# Fitting a minibinder to a RES domain-containing protein

This site on a bacterial RES domain-containing protein posed a mixed chemical problem. Tyrosines and isoleucines offered surface to bury, while basic side chains and loop backbone nearby needed polar partners or access to water. Every structure and every shift in binding described here came from computation, not from experiment.

Target sequence: MRVWRICRKPYVDIALDGIGGMYTSGRWHIKGHPIVYTATSAALAALEVLVHVDPLTAPTDLRLLAIEIPDDLTTEVLEPVTLPEDWHSVPAPASLQALGSSWLTSGRTAALNVPSAVITVERNFLLNPRHPEAQKIRIISDEAFTFDTRLL

Starting binder: GLNYENSPEVQVALKDLEEQAKELGLSEEKIEKAKKRIVEKFEAGEFPDEIDLYVYKVILKILKELQ

Structure prediction before any mutation:
Amino acid sequence: MRVWRICRKPYVDIALDGIGGMYTSGRWHIKGHPIVYTATSAALAALEVLVHVDPLTAPTDLRLLAIEIPDDLTTEVLEPVTLPEDWHSVPAPASLQALGSSWLTSGRTAALNVPSAVITVERNFLLNPRHPEAQKIRIISDEAFTFDTRLL
Amino acid sequence: GLNYENSPEVQVALKDLEEQAKELGLSEEKIEKAKKRIVEKFEAGEFPDEIDLYVYKVILKILKELQ
């Protein structure tokens, strides 16, 4: 199956390493945990980035990565009904960060399929780069990406 | 703990910062000062969500302050 990630050009060669998670927390992880955030569509990947973009300092070197995940990659699925009521809040609730970090340290699956806090009916895939199956995940395309100026 | 200066993420940020600083014409002394400041930000853990966008904003802020 195919998932999508947008990053700046300098980070493409390490985009699947998830090392950024060592230095910062996200919605689904606590600082100190390598993790890769991907979206199930290019449009969702764009929206996930757009919510963090400052129009005055928007990067001009963004890349859209298509990432191939084997259909048999071990995956756990989380549904909104099993999550805290405030799972989609800003800032992210500590309970979600703990839940995702527990999944990472458990090593039980290579991927975690989660709802998007940006478009709650759509899905993101979290990838555990320390899982043995992570070696099966590949970037299959890398293309320049520019937001339509009407979005900025 | 972590060897921040040798991590791949920090090395990418250092290279990115240096390239932008050279484009702005900063002296080597100011470039080294900027590199120290970005490493200190990583060590302090002061990056919220979506780290590469946030690192980019911090790089721009550091370089503006040293110009």

Initially, the binder's first helix lay against target P10, Y11, I14, I19 and Y23. The loop after its second helix met target T24 and H52, and its third helix reached target H52, T57 and P59. Each mutant was compared with the reference, the best design up to that point. Residues belong to the binder unless marked as the target's.

## 1. D49E and D52P

These two loop edits left computed binding about level. Proline, lacking a polar side chain, gave up the hydrogen bond from D52 to the backbone of target R8, along with packing on target Y11. Position 49 stayed peripheral. The contacts did not explain why the losses cost so little, and the start remained the reference.

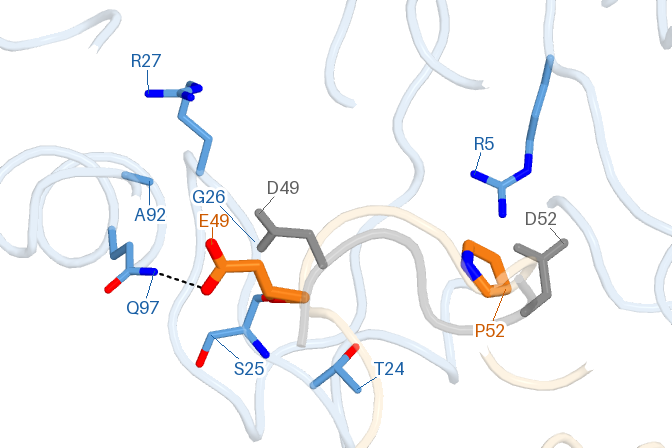
D49E and D52P near target R5, T24 and S25, with old side chains gray, new ones orange and target residues blue. Throughout, dashed lines are the polar contacts of just the one model drawn; the discussion ignores those that don't recur across predictions.

## 2. F42D and L53R

The mutant carrying F42D and L53R ranked worse and was dropped. In the reference, F42 in the second helix rested on target Y23, and L53 in the third on target H52 and P59. The mutant could not be placed reliably. Putting charges at two hydrophobic contacts was a plausible cause, though neither edit was tested alone.

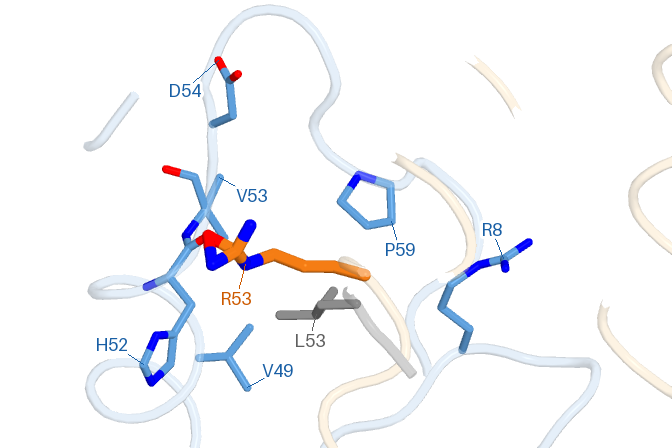
L53R with target V49, H52, V53 and P59.

## 3. Q20Y and F42D

Computed binding went down with Q20Y and F42D, so neither was kept. Q20, in the first helix, had only grazed target R8, and again no trustworthy binding arrangement emerged. Suspicion fell on the recurring F42D, since aspartate cannot replace a ring against target Y23 and is costly to remove from water.

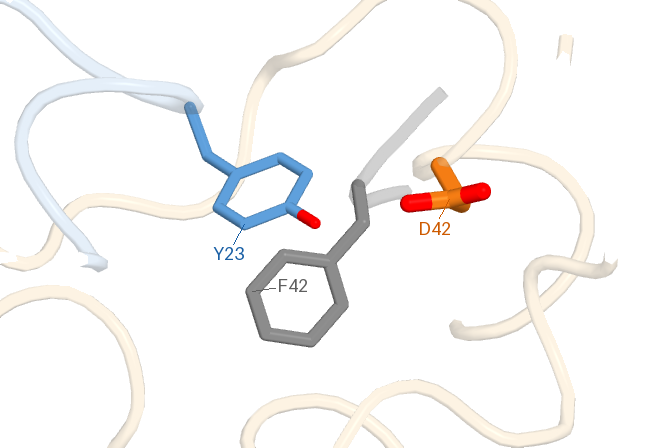
F42D beside target Y23.

## 4. Q20H and K57R

Pairing Q20H with K57R made little difference to the ranking, and the reference stood. Histidine remained at the fringe of target R8. In the third helix, arginine preserved the hydrogen bond from lysine to the backbone of target H52, consistent with either long donor reaching it.

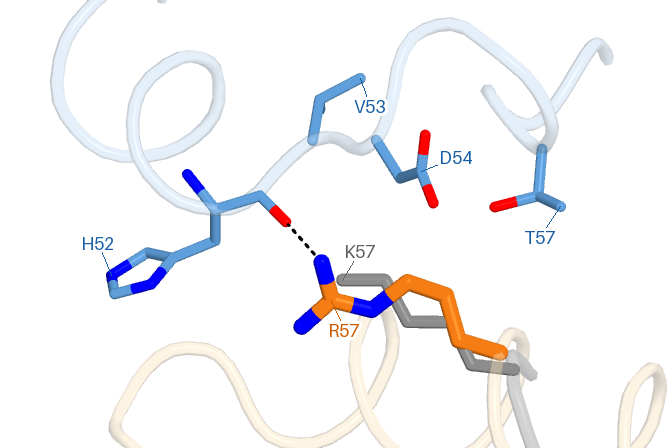
K57R with target H52, V53, D54 and T57.

## 5. V12I

V12I ranked about even with the reference and was not adopted. From the first helix, both side chains nestled against target P10, Y11 and I14. This hydrophobic patch apparently had room for another carbon without rewarding it.

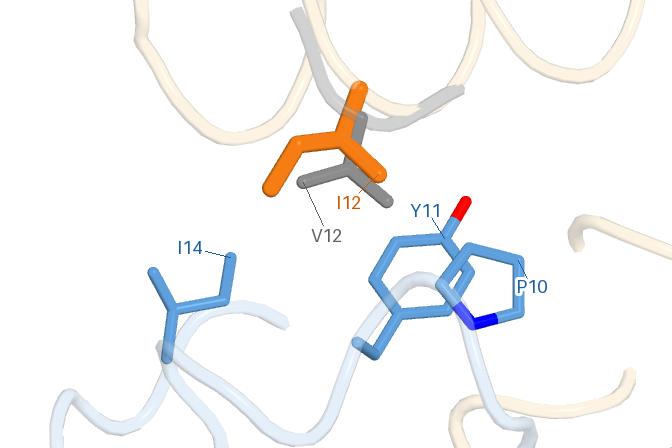
V12I against target P10, Y11 and I14.

## 6. I51G

With I51G, computed binding went up sharply, and this mutant became the reference. The loop isoleucine had lain against target G20, Y23 and T24, whereas glycine merely brushed target H52. Elsewhere, D16 gained packing and a hydrogen bond with target Y11, and F47 settled onto target Y23, while L2, S7 and E9 lost some packing.

The single edit earned the credit, but its mechanism had to be inferred. The branched side chain may have hindered seating of the binder, or glycine may have allowed a more comfortable loop conformation. A residue in contact with the target is not necessarily helping.

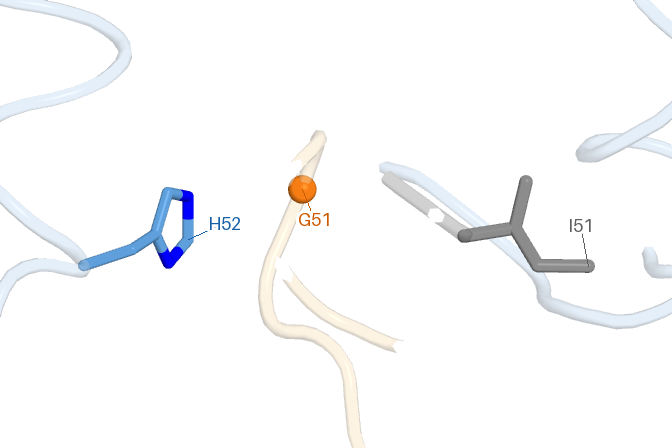
I51G near target H52, with the old binder laid onto the new pose.

## 7. E9F, D49E and E50F

Together, E9F, D49E and E50F ranked worse and were set aside. In the first helix, F9 extended the glutamate's contacts with target I19 and Y23 to target Y11, I14 and G20. Position 50, previously marginal, now pressed on target T24, G26, H29 and Y37, while position 49 stayed loosely engaged. However, D16 lost its hold on target Y11, and F47 left target Y23. Those losses may have outweighed the added surface.

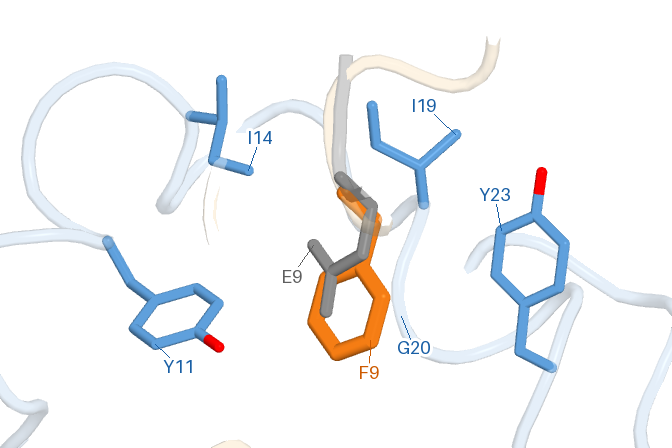
E9F among target Y11, I14, I19, G20 and Y23.

## 8. S7D and Y54S

S7D with Y54S ranked better, and both were carried forward. Just before the first helix, D7 kept the serine's hydrogen bond to target Y23 and added packing there. In the third helix, S54 surrendered the tyrosine's packing on target G20 and T24. E9 now lay against target Y11 and G20, although D16 lost target Y11. Removing bulk may have let the first helix settle, but the edits' contributions could not be separated.

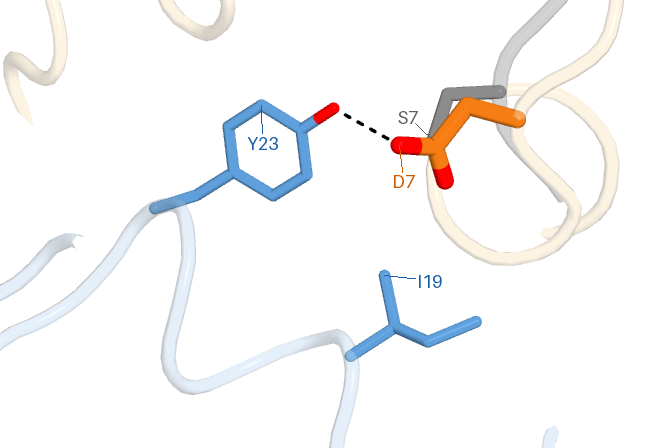
S7D beside target I19 and Y23.

## 9. D7E, E9Y and D49Q

Computed binding rose with D7E, E9Y and D49Q, giving a new reference. E7 retained the hydrogen bond to target Y23 without the packing. Y9 gave up a hydrogen bond to the backbone of target G20 but covered target I14 as well as Y11, I19, G20 and Y23, a largely nonpolar surface suited to a ring.

Where D49 had made only glancing contact, Q49 leaned on target S25 and hydrogen-bonded to target Q97. D16 also regained target Y11. Any of these changes could have contributed.

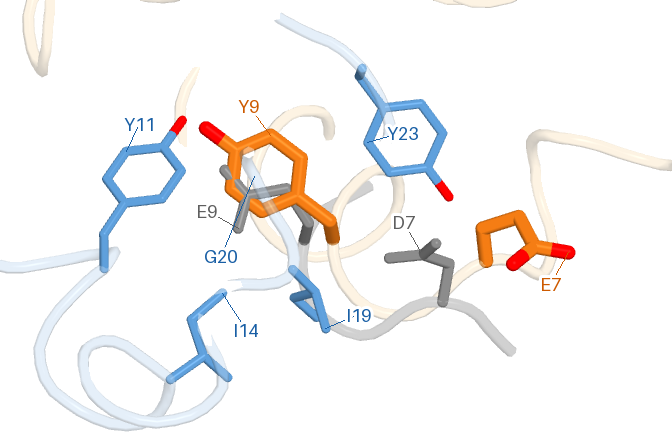
E9Y and D7E with target Y11, I14, I19, G20 and Y23.

## 10. F47Y

F47Y lowered computed binding, so phenylalanine stayed. Both rings rested on target T24 from the binder's loop, and the contacts offered no explanation. One possibility was that the added hydroxyl lost access to water without finding a partner.

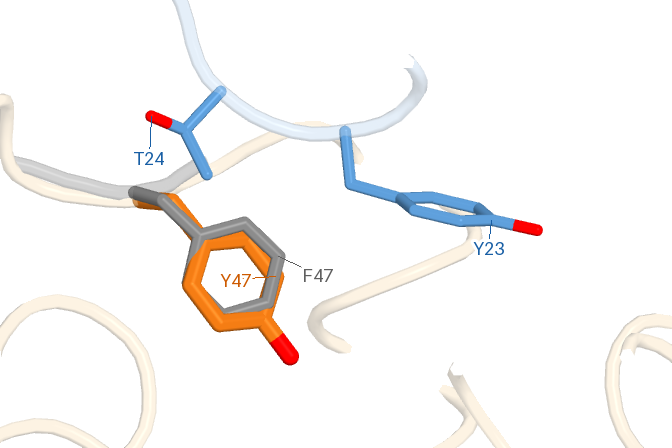
F47Y next to target Y23 and T24.

## 11. F42Y, L53I and K57Q

The combination of F42Y, L53I and K57Q ranked far worse and was discarded. The binder shifted on its target. I53 lay against target I6, V49 and L62 instead of H52 and V53, and Q57 exchanged the backbone of target H52 for hydrogen bonds to target D54 and T57. Y42 kept target Y23 and added target T24 and K31.

Meanwhile, V12 lost target I14, and D16 lost its packing on target P10 and its hydrogen bond to target Y11. The new contacts seemingly came at the first helix's expense, though no single edit could be blamed.

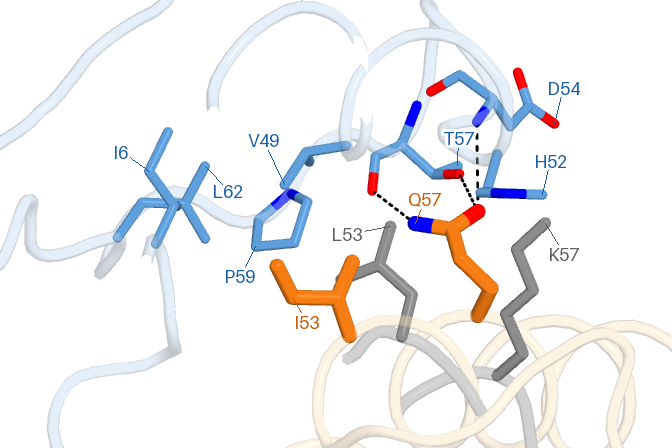
L53I and K57Q with target I6, V49, H52, D54, T57 and L62.

## 12. D52N

Computed binding held roughly steady with D52N, leaving the reference in place. By this stage, D52 formed a salt bridge with target R5 and lay against target C7. Asparagine instead hydrogen-bonded to target R5 and the backbone of target I6, suggesting that a neutral polar group could serve this strand about as well as a charge.

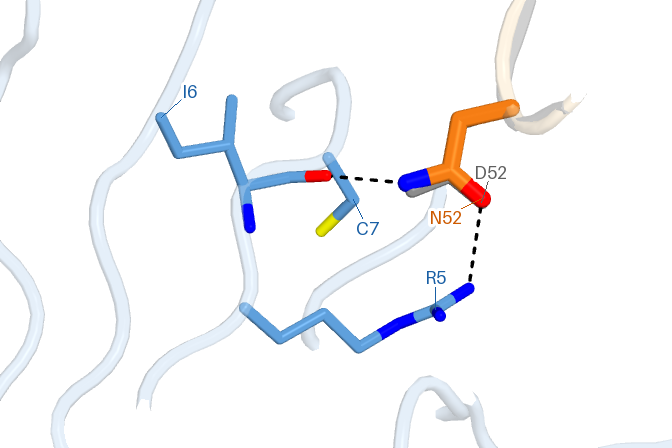
D52N alongside target R5, I6 and C7.

## 13. A13L, F42M and Y56L

A worse ranking followed A13L, F42M and Y56L, and none was retained. L13, like alanine, scarcely reached target Y11, and M42 still met target Y23. In the third helix, L56 kept the packing on target R8 and P59 but lost the tyrosine's hydrogen bond to the backbone of target T57. Hydrogen bonds from G45 to target K31 and E50 to target H52 also disappeared. The missing bonds or the missing aromatic rings could have been responsible.

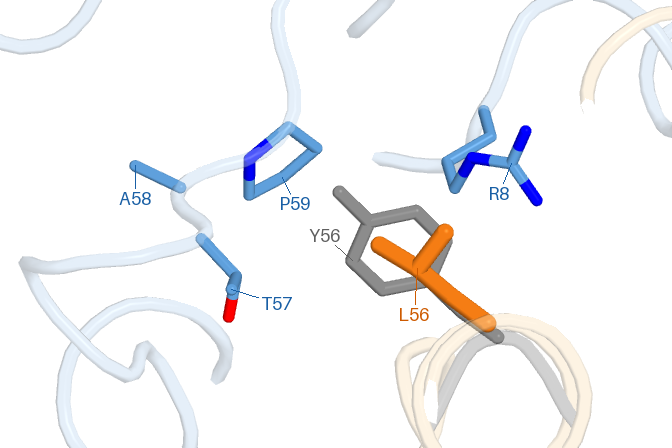
Y56L with target R8, T57, A58 and P59.

## 14. E7Q

E7Q left the ranking essentially unchanged and was not taken forward. Glutamine maintained the hydrogen bond to target Y23 and added packing against it. Serine, aspartate and glutamate had all made this bond too, so it appeared to need no negative charge.

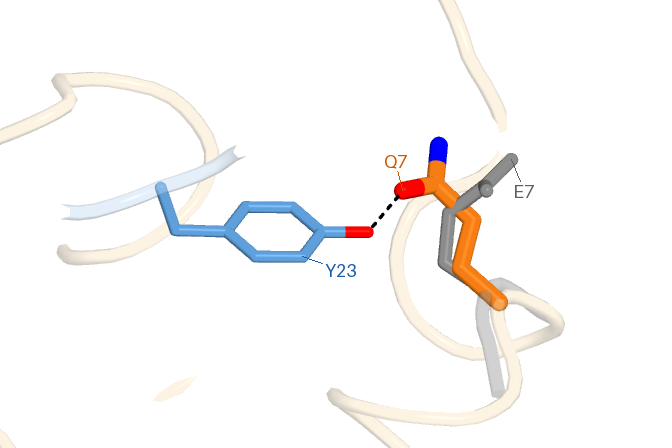
E7Q beside target Y23.

## 15. I59V

The I59V mutant ranked alongside the reference, which was retained. Shortening this third-helix residue removed a faint contact with target Y11. D16 also lost its hydrogen bond and packing there and approached the like-charged target D61. Why these changes brought no clear penalty was not evident.

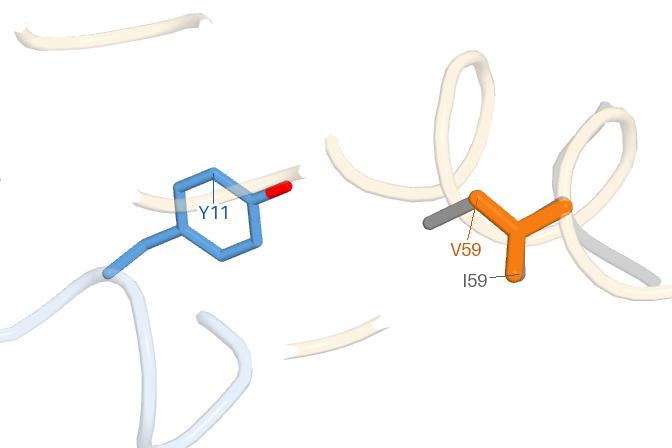
I59V near target Y11.

## 16. A13T

A13T had little effect on computed binding, and alanine was kept. Threonine turned a glancing first-helix contact with target Y11 into a hydrogen bond. D16, however, lost its own bond to that tyrosine and came close to target D61, so gain and loss may have cancelled.

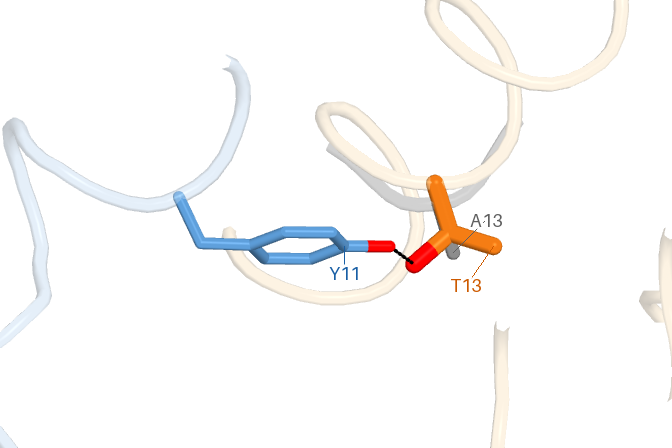
A13T beside target Y11.

## 17. A44W

With A44W the ranking was much the same, and the reference did not change. Alanine in the second helix had just skimmed target K31, and tryptophan found no consistent partner. The large ring probably pointed away from the interface.

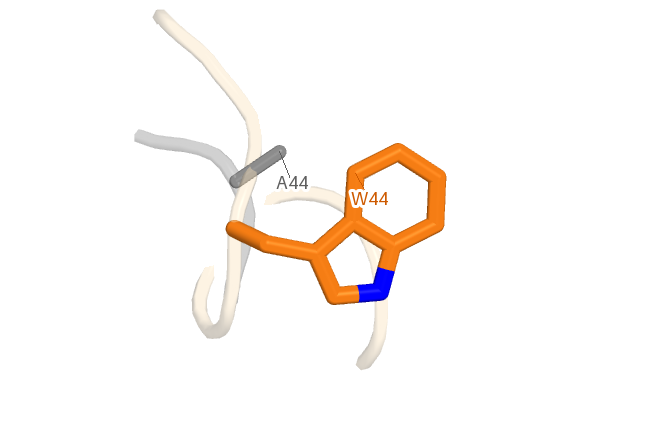
A44W, with no target residue close enough to be drawn.

## The resulting design and the target's preferences

Mutant 9 was the best overall, ranking far better than the start with a confidently predicted interface. It carried S7E (by way of S7D), E9Y, D49Q, I51G and Y54S.

Final binder: GLNYENEPYVQVALKDLEEQAKELGLSEEKIEKAKKRIVEKFEAGEFPQEGDLSVYKVILKILKELQ

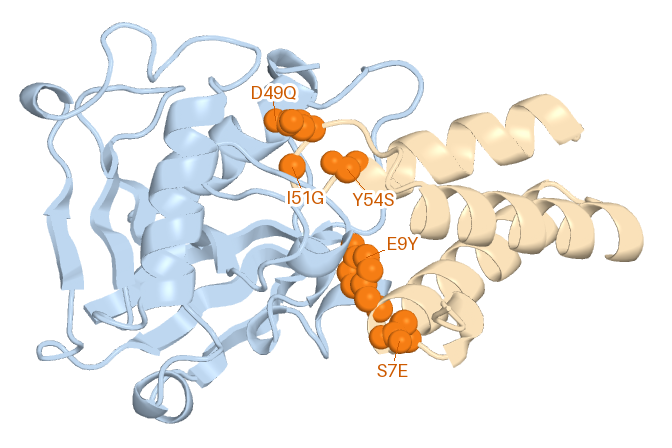
The whole final complex, with the target pale blue, the binder pale orange and side chains that differ from the start as orange spheres.

The predictions favored surrounding target Y23 with Y4, V10, F42 and a hydrogen-bonding side chain at position 7. Nearby, Y9 and an aliphatic residue at 12 covered the patch around target Y11 and I14, while D16 paired with target R8. In the loop, the clearest preference was glycine over isoleucine at 51, and phenylalanine beat tyrosine at 47. Aspartate or asparagine suited position 52. In the third helix, the favored design had L53 on target H52 and V53, Y56 on target R8 and P59, and a long donor at 57. Support for Y9, Q49 and the small S54 came only from combined edits.

The predictions argued against combinations that put charge at 42 or 53, stripped the rings from 42 and 56, or altered 42, 53 and 57 together. Extra bulk was no reliable route to higher computed binding: this target appeared to want its hydrophobic patch covered, with room left near its G20 and T24 for the binder to settle.